The target is a toxin of the ToxN/AbiQ family, from a type III toxin-antitoxin system of Alkaliphilus oremlandii. The site studied here is made mostly of loops, with a few strand residues and a short stretch of helix, and it mixes polar, positively charged and hydrophobic side chains.

Target sequence: MRLVIQSELGFFLTHFFMGRETMDKLKFYEINTNYIQYLKKYDHRVPNIDYKEHNKFLCGVVLDVNGNKYYAPVSSLCKEQQTNFIIKNNKGKSIASLRLSFMLPVPDRVLTIKNFKDEDYKYRRLLMEELKYLVFCQENGQ

The binder is a nanobody of 114 residues, numbered sequentially along the chain rather than by an antibody scheme.

Starting design: QVQLQESGGGLVQAGGSLRLSCAASGSISSFNSVGWYRQAPGKQREFVAISILGVIKAAGSVKGRFTISRDNAKNTVYLQMNSLEPEDTAVYYCNVEKDYGSYWGQGTQVTVSA

A model of the two together, with the target as the first chain:
Amino acid sequence: MRLVIQSELGFFLTHFFMGRETMDKLKFYEINTNYIQYLKKYDHRVPNIDYKEHNKFLCGVVLDVNGNKYYAPVSSLCKEQQTNFIIKNNKGKSIASLRLSFMLPVPDRVLTIKNFKDEDYKYRRLLMEELKYLVFCQENGQ
Amino acid sequence: QVQLQESGGGLVQAGGSLRLSCAASGSISSFNSVGWYRQAPGKQREFVAISILGVIKAAGSVKGRFTISRDNAKNTVYLQMNSLEPEDTAVYYCNVEKDYGSYWGQGTQVTVSA
Repeated sequence: MRLVIQSELGFFLTHFFMGRETMDKLKFYEINTNYIQYLKKYDHRVPNIDYKEHNKFLCGVVLDVNGNKYYAPVSSLCKEQQTNFIIKNNKGKSIASLRLSFMLPVPDRVLTIKNFKDEDYKYRRLLMEELKYLVFCQENGQ
Repeated sequence: QVQLQESGGGLVQAGGSLRLSCAASGSISSFNSVGWYRQAPGKQREFVAISILGVIKAAGSVKGRFTISRDNAKNTVYLQMNSLEPEDTAVYYCNVEKDYGSYWGQGTQVTVSA
């Protein structure tokens, strides 16, 4: 597999990860729904994350600014655009994206690490593939 | 949902400057991202500059020459273009992303003569 940073935003994300001496391994998280609904009343930039067949989840930490940790939604949308970090499987097929335009700062206390074991088999395998790709990119400076 | 109107394009000699404006319906402080893209004849639309939560990035080909900014009081996003080159000739589009939606203006023509 060729290492590819095809969009300027992909390069942009790499700078965020490498701007810190210590980088926590990327994980998937669920956010407390009451907290997100509360935030939406005060900040129009907060995305609607409780709207779909599967609950939306976040990937982080994608950016840390002065201790404010940012998390970005993962979506099945594979549209190439500068604000999407495309997630690929081991055959190079686009299978999801990390939606960086919709990243938000979230305190640790309202996040729960997403447990893949509660999902049906097909969805669990997809989540594992997505996370594997993201961690590979993180570890290789992509 | 979000309507965008670009302005400020035109004909300029190489080495000159232009400032593009993008007026938006709705408050620009509520947008997740604001950005500029361009499309030259016969080419695909390409990234120029973006601002996500105040973090700014420009394409390598325009880095140091083009600057994205915003004025919340005028509810307007800008692209300052300096040291223009003929290769910058294109239709320039404003893009915003809000609430998982992506919205585009109609574009403004920039033509840089040698």

At the outset, the nanobody's CDR1 lies by the target's Arg45 and Ser101, its CDR2 covers a hydrophobic area including Phe12 and Met103, and its CDR3 reaches Gln81, Thr83 and Pro47. Framework residues rest against the target's Gln82.

Each variant makes one substitution in the parent, meaning the best design so far. All structures and outcomes here are predictions from a model, and none has been verified by experiment.

## Variant 1: N32Y

For the N32Y variant, the predicted strength of binding shrinks sharply. In the parent, CDR1's Asn32 hydrogen bonds to the backbone of the target's Arg45 and nestles against Arg45, Ser101 and Phe102. With tyrosine, the model finds no convincing way to seat the nanobody. A large ring probably cannot fit where the small amide does, or offer the same bond to the backbone.

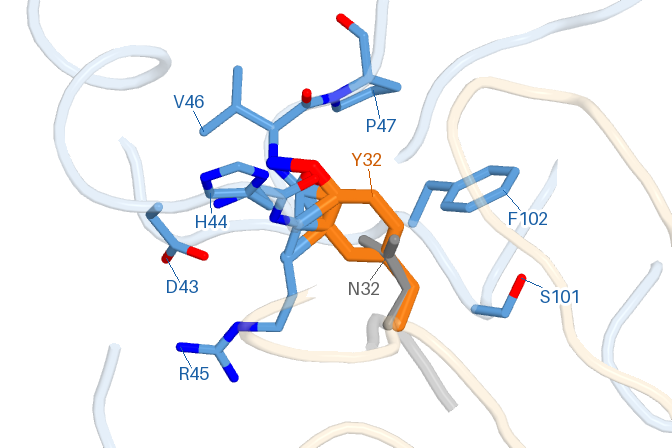
N32Y near the target's Arg45, Ser101 and Phe102, with the old side chain in gray, the new one in orange and target residues in blue. In every panel, a dashed line is a polar contact in that particular model; the text goes by what most predictions agree on, which may be fewer bonds.

## Variant 2: E97G

In silico, E97G should greatly lower affinity for the target. Glu97, in CDR3, hydrogen bonds to the target's Gln81, Thr83 and Ser101, linking separate stretches of its chain. The variant has no reliable bound arrangement. Glycine removes the side chain that makes those bonds, and its flexibility may also loosen the loop.

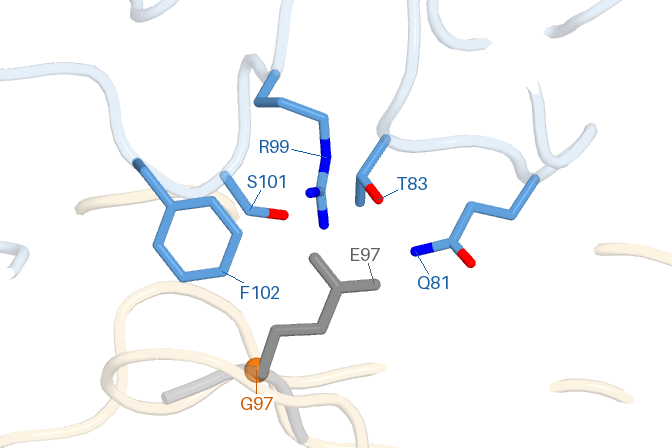
E97G overlaid on the parent's pose, with the target's Gln81, Thr83 and Ser101.

## Variant 3: S29D

If S29D were made, binding would probably be improved. Ser29, in CDR1, only grazes the target's Arg45, and aspartate is hardly more engaged, brushing His44 and Arg45. The nanobody shifts on the target, and its Glu97 stops packing against Thr83.

No new bond accounts for the gain. A negative charge may be welcome near the positive Arg45, or the shift itself may help. S29D is carried forward into the parent.

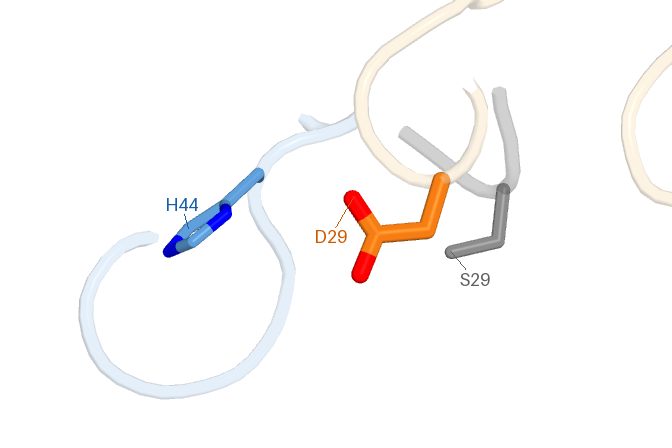
S29D beside the target's His44.

## Variant 4: D29Y

Against the target, the D29Y variant is predicted to perform worse than the parent. Tyrosine makes real contact with the target's His44, which aspartate only skims, but over in CDR3 the binder's Tyr100 loses touch with the target's Ile49. That loss, or the removal of the negative charge, may outweigh the new packing. Asp29 stays.

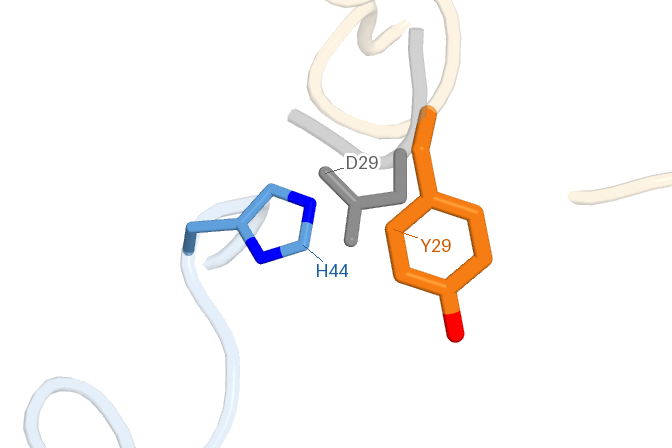
D29Y beside the target's His44.

## Variant 5: E97T

Grafting E97T onto the parent is expected to loosen its grip on the target considerably. Glu97 still bonds to the target's Gln81, Thr83 and Ser101 in the parent, whereas the threonine variant cannot be placed with confidence. Threonine can form hydrogen bonds, but its lone, uncharged hydroxyl on a short, branched side chain is probably a poor stand-in for a carboxylate.

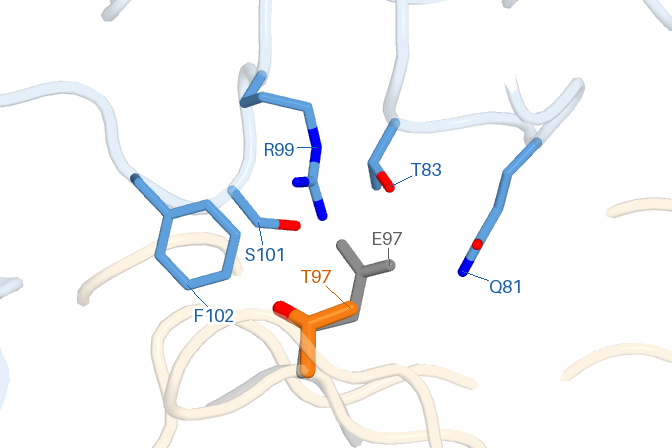
E97T overlaid on the parent's pose, among the target's Gln81, Thr83, Arg99 and Ser101.

## Variant 6: N32H

When N32H is introduced, the modelled complex is much weaker. The parent's Asn32 holds the backbone of the target's Arg45 while fitting against Ser101 and Phe102, and histidine leaves the binding mode uncertain. It is polar and smaller than tyrosine, yet it too puts a rigid ring in place of an amide. Both results suggest a tight space with specific hydrogen-bonding geometry.

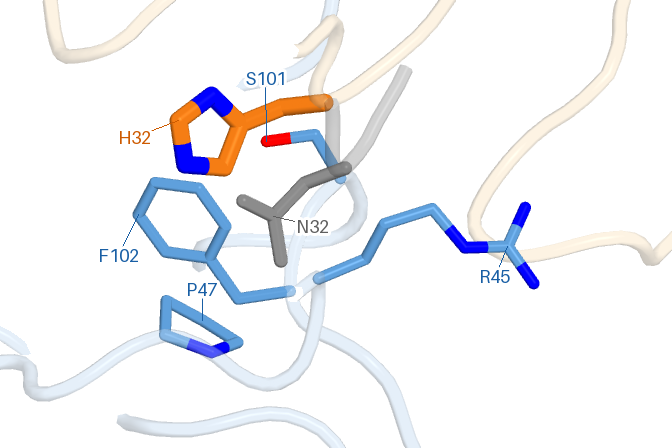
N32H near the target's Arg45, Pro47, Ser101 and Phe102.

## Variant 7: E97D

For the E97D variant, the computed strength of binding grows. Aspartate keeps glutamate's hydrogen bonds to the target's Gln81, Thr83 and Ser101, along with its packing against Ser101 and Phe102, and adds a salt bridge to Arg99.

Other parts of the nanobody engage too. Framework Tyr37 bonds to the backbone of the target's Gln82, Lys57 meets the target's Thr14, and the backbone of Gly101 bonds to the target's Arg99. Shortening the side chain by one carbon seems to position the charge better and may let the surfaces settle closer. The parent now carries S29D and E97D.

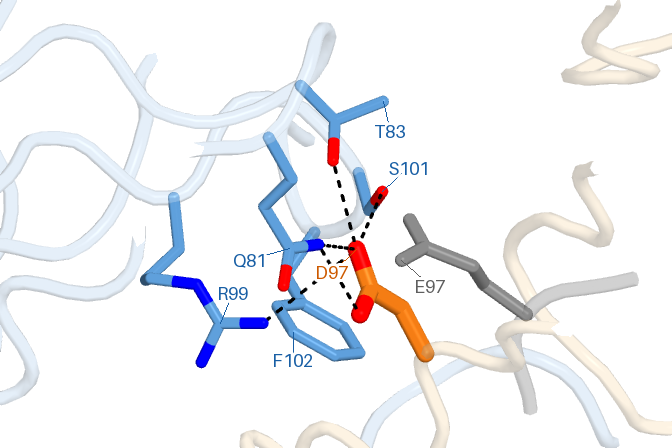
E97D among the target's Gln81, Thr83, Arg99, Ser101 and Phe102.

## Variant 8: F31W

In silico, F31W should reduce affinity for the target steeply. CDR1's Phe31 has only a glancing contact with the target's Arg45, yet tryptophan yields no dependable complex. So slight a contact does not explain the drop. The larger ring may crowd the target or reshape the loop that presents the neighboring Asn32.

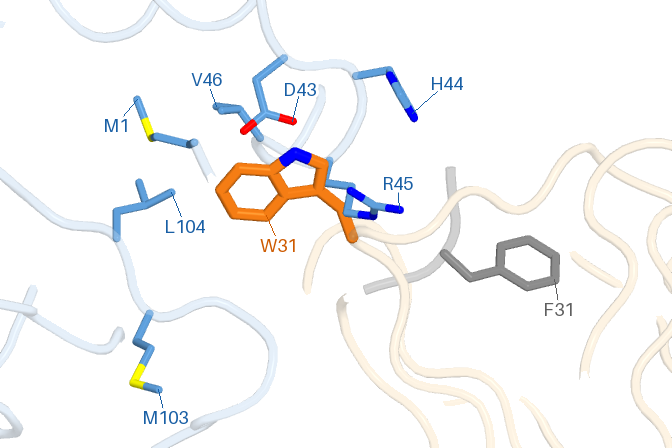
F31W overlaid on the parent's pose, near the target's His44, Arg45 and Met103.

## Variant 9: S102T

If S102T were made, binding would probably be about the same. The binder's Ser102, in CDR3, hydrogen bonds to the target's Gln81. Threonine preserves that bond and adds some packing against Gln81, while the backbone of the adjacent Gly101 loses its bond to the target's Arg99. The gain and loss may roughly cancel, and the parent keeps serine.

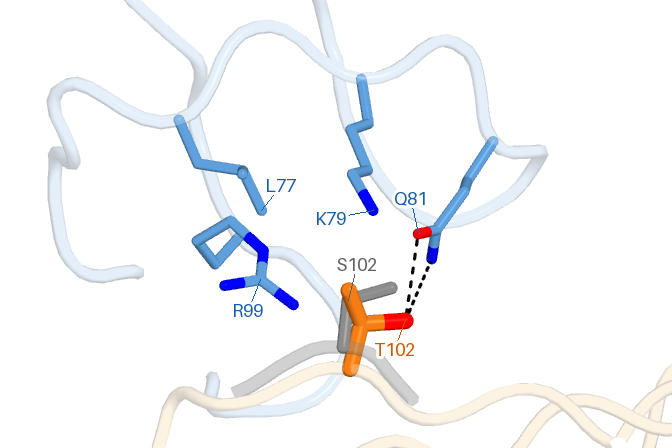
S102T near the target's Leu77, Gln81 and Arg99.

## Variant 10: S102L

The S102L variant is predicted to perform far worse against the target than the parent. Leucine has no hydroxyl to continue serine's bond to the target's Gln81, and the model no longer settles on a bound position. A bulky, nonpolar group is probably a bad match for this polar spot.

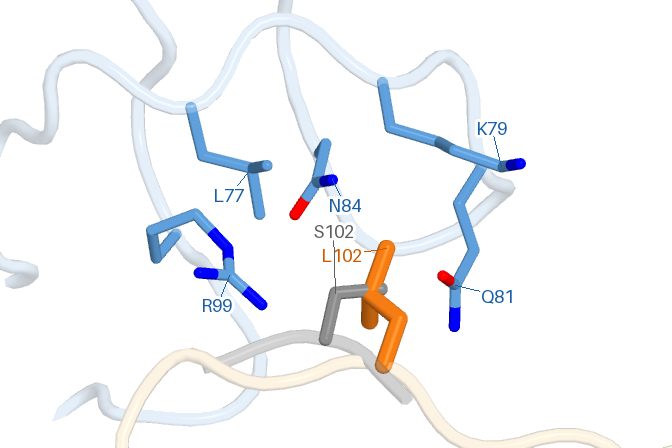
S102L near the target's Leu77, Lys79, Gln81 and Arg99.

## Variant 11: G54F

Grafting G54F onto the parent loosens its predicted grip. Gly54, in CDR2, has no consistent contact with the target. Phenylalanine reaches the target's Val65, and further contacts appear between the binder's Ser30 and the target's His44, and between Leu53 and the target's Tyr70.

In exchange, the binder's Tyr37, Leu53 and Val55 lose their packing against the target's Gln81, Leu9 and Gln6, respectively. The ring appears to draw the nanobody toward a new patch at the expense of its existing fit. Glycine may also permit a loop shape that phenylalanine resists.

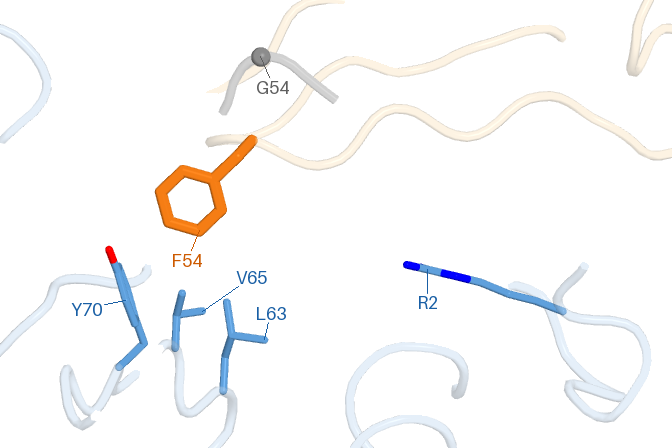
G54F near the target's Leu63, Val65 and Tyr70.

## Variant 12: I52H

When I52H is introduced, the predicted complex is far weaker. Both isoleucine and histidine at this CDR2 position rest against the target's Ser101, so the contacts leave the result unexplained. One possibility is that a flat, polar ring sits poorly in surroundings that include the target's Leu9, Leu13 and Leu100.

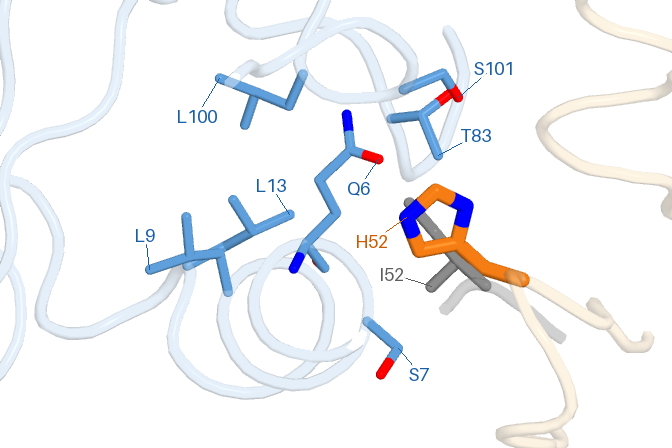
I52H near the target's Leu9, Leu13, Leu100 and Ser101.

## Variant 13: Y100K

For the Y100K variant, the expected strength of binding falls a long way. In the parent, CDR3's Tyr100 lies against the target's Pro47, Ile49, Tyr51, Lys56, Pro73 and Phe102. Its side chain hydrogen bonds to Tyr51 and its backbone to Arg99.

Lysine gives no trustworthy model of the complex. It would bring a positive charge into a largely hydrophobic pocket flanked by the target's Lys56 and Arg99, which is likely to be costly.

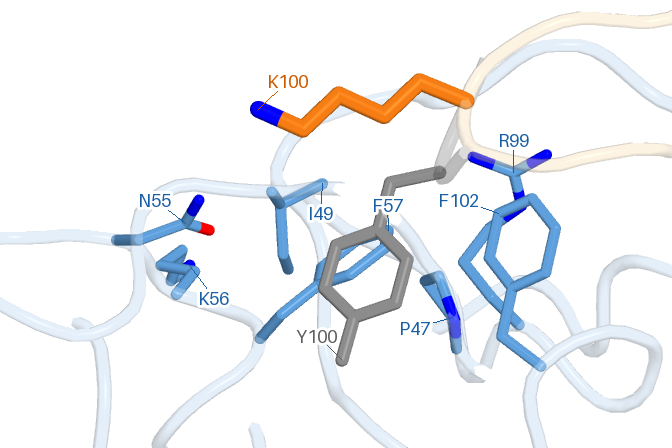
Y100K among the target's Pro47, Ile49, Lys56, Arg99 and Phe102.

## Variant 14: Y100M

In silico, Y100M should raise affinity for the target. Methionine gives up tyrosine's contacts with the target's Tyr51 and Lys56, including the side-chain hydrogen bond. It retains the packing against Pro47, Ile49, Pro73 and Phe102, and the backbone bond to Arg99.

The pocket evidently needs neither a ring nor a hydroxyl. Methionine is flexible like lysine but uncharged, so it may mold itself to the nonpolar walls without the cost of burying a charge. Y100M joins S29D and E97D in the parent.

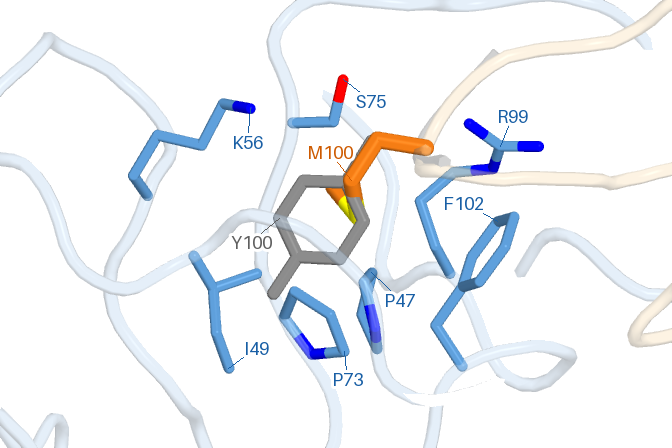
Y100M among the target's Pro47, Ile49, Pro73 and Phe102.

## Variant 15: D97A

If D97A were made, binding would probably be severely compromised. Alanine can make neither Asp97's hydrogen bonds to the target's Gln81, Thr83 and Ser101 nor its salt bridge to Arg99, and no well-defined complex emerges. Alanine lacks glycine's unusual flexibility, so the missing carboxylate is the simplest explanation shared by glycine, threonine and alanine here.

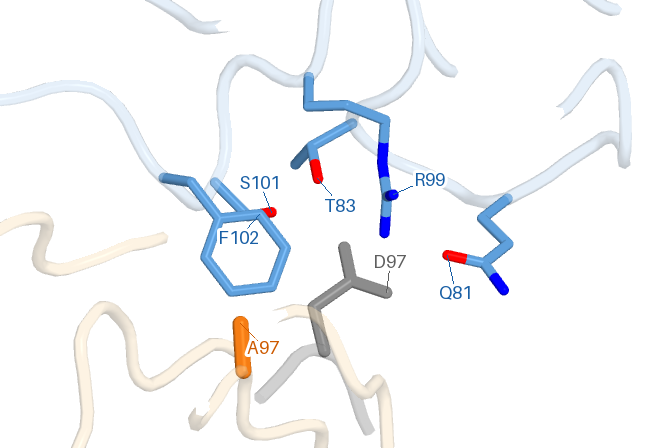
D97A among the target's Gln81, Thr83, Arg99 and Ser101.

## Variant 16: S102N

Against the target, the S102N variant is computed to perform much worse than the parent. Asparagine hydrogen bonds to the target's Gln81 just as serine does, so the contacts offer no explanation. Taken with threonine and leucine, the result suggests that size and shape matter here, and that bonding to Gln81 is not enough.

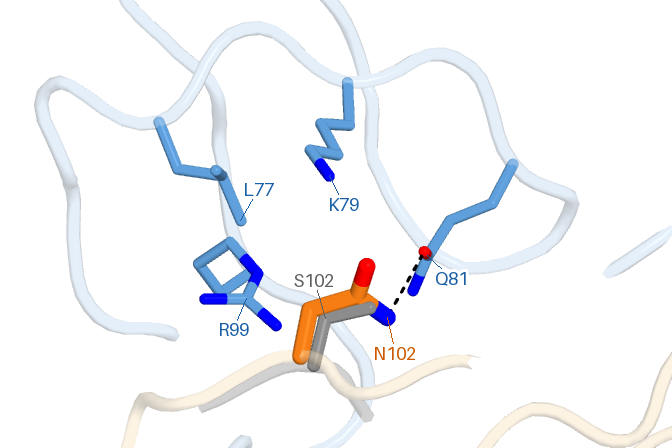
S102N near the target's Leu77, Lys79, Gln81 and Arg99.

## The resulting design

The best design overall combines S29D, E97D and Y100M. It is predicted to bind far better than the starting nanobody, though the model is only moderately confident in the interface.

Final design: QVQLQESGGGLVQAGGSLRLSCAASGSIDSFNSVGWYRQAPGKQREFVAISILGVIKAAGSVKGRFTISRDNAKNTVYLQMNSLEPEDTAVYYCNVDKDMGSYWGQGTQVTVSA

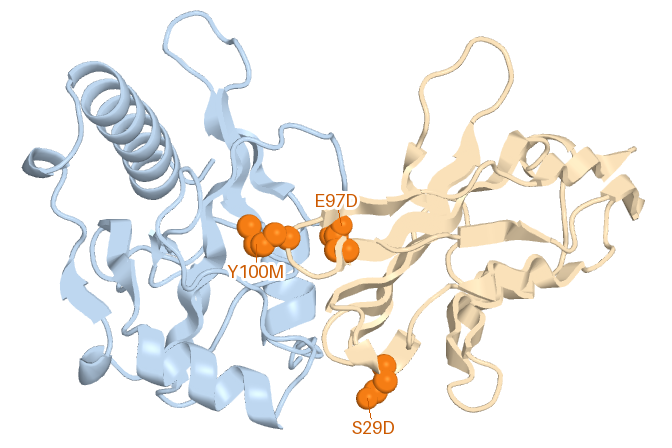
The whole final complex, with the target in pale blue, the binder in pale orange and the side chains that differ from the start as orange spheres.

## What this target wants from a binder

The predictions favor an interface carried by binder positions 97, 100 and 32. Position 97 needs a carboxylate, preferably aspartate, to join the target's Gln81, Thr83, Ser101 and Arg99. Position 100 needs an uncharged, hydrophobic side chain for the pocket of Pro47, Ile49, Pro73 and Phe102, where methionine does better than tyrosine. At position 32, asparagine's compact amide suits the backbone of the target's Arg45.

Around that core, the predictions favor serine or threonine at binder position 102 and aspartate at the peripheral position 29, with Phe31, Ile52 and Gly54 left as they are. They argue against removing the acid at 97, putting a positive charge at 100, or using leucine or asparagine at 102. They also argue against new or larger rings in CDR1 and CDR2, which lower predicted binding at every position tried, even when they make fresh contacts.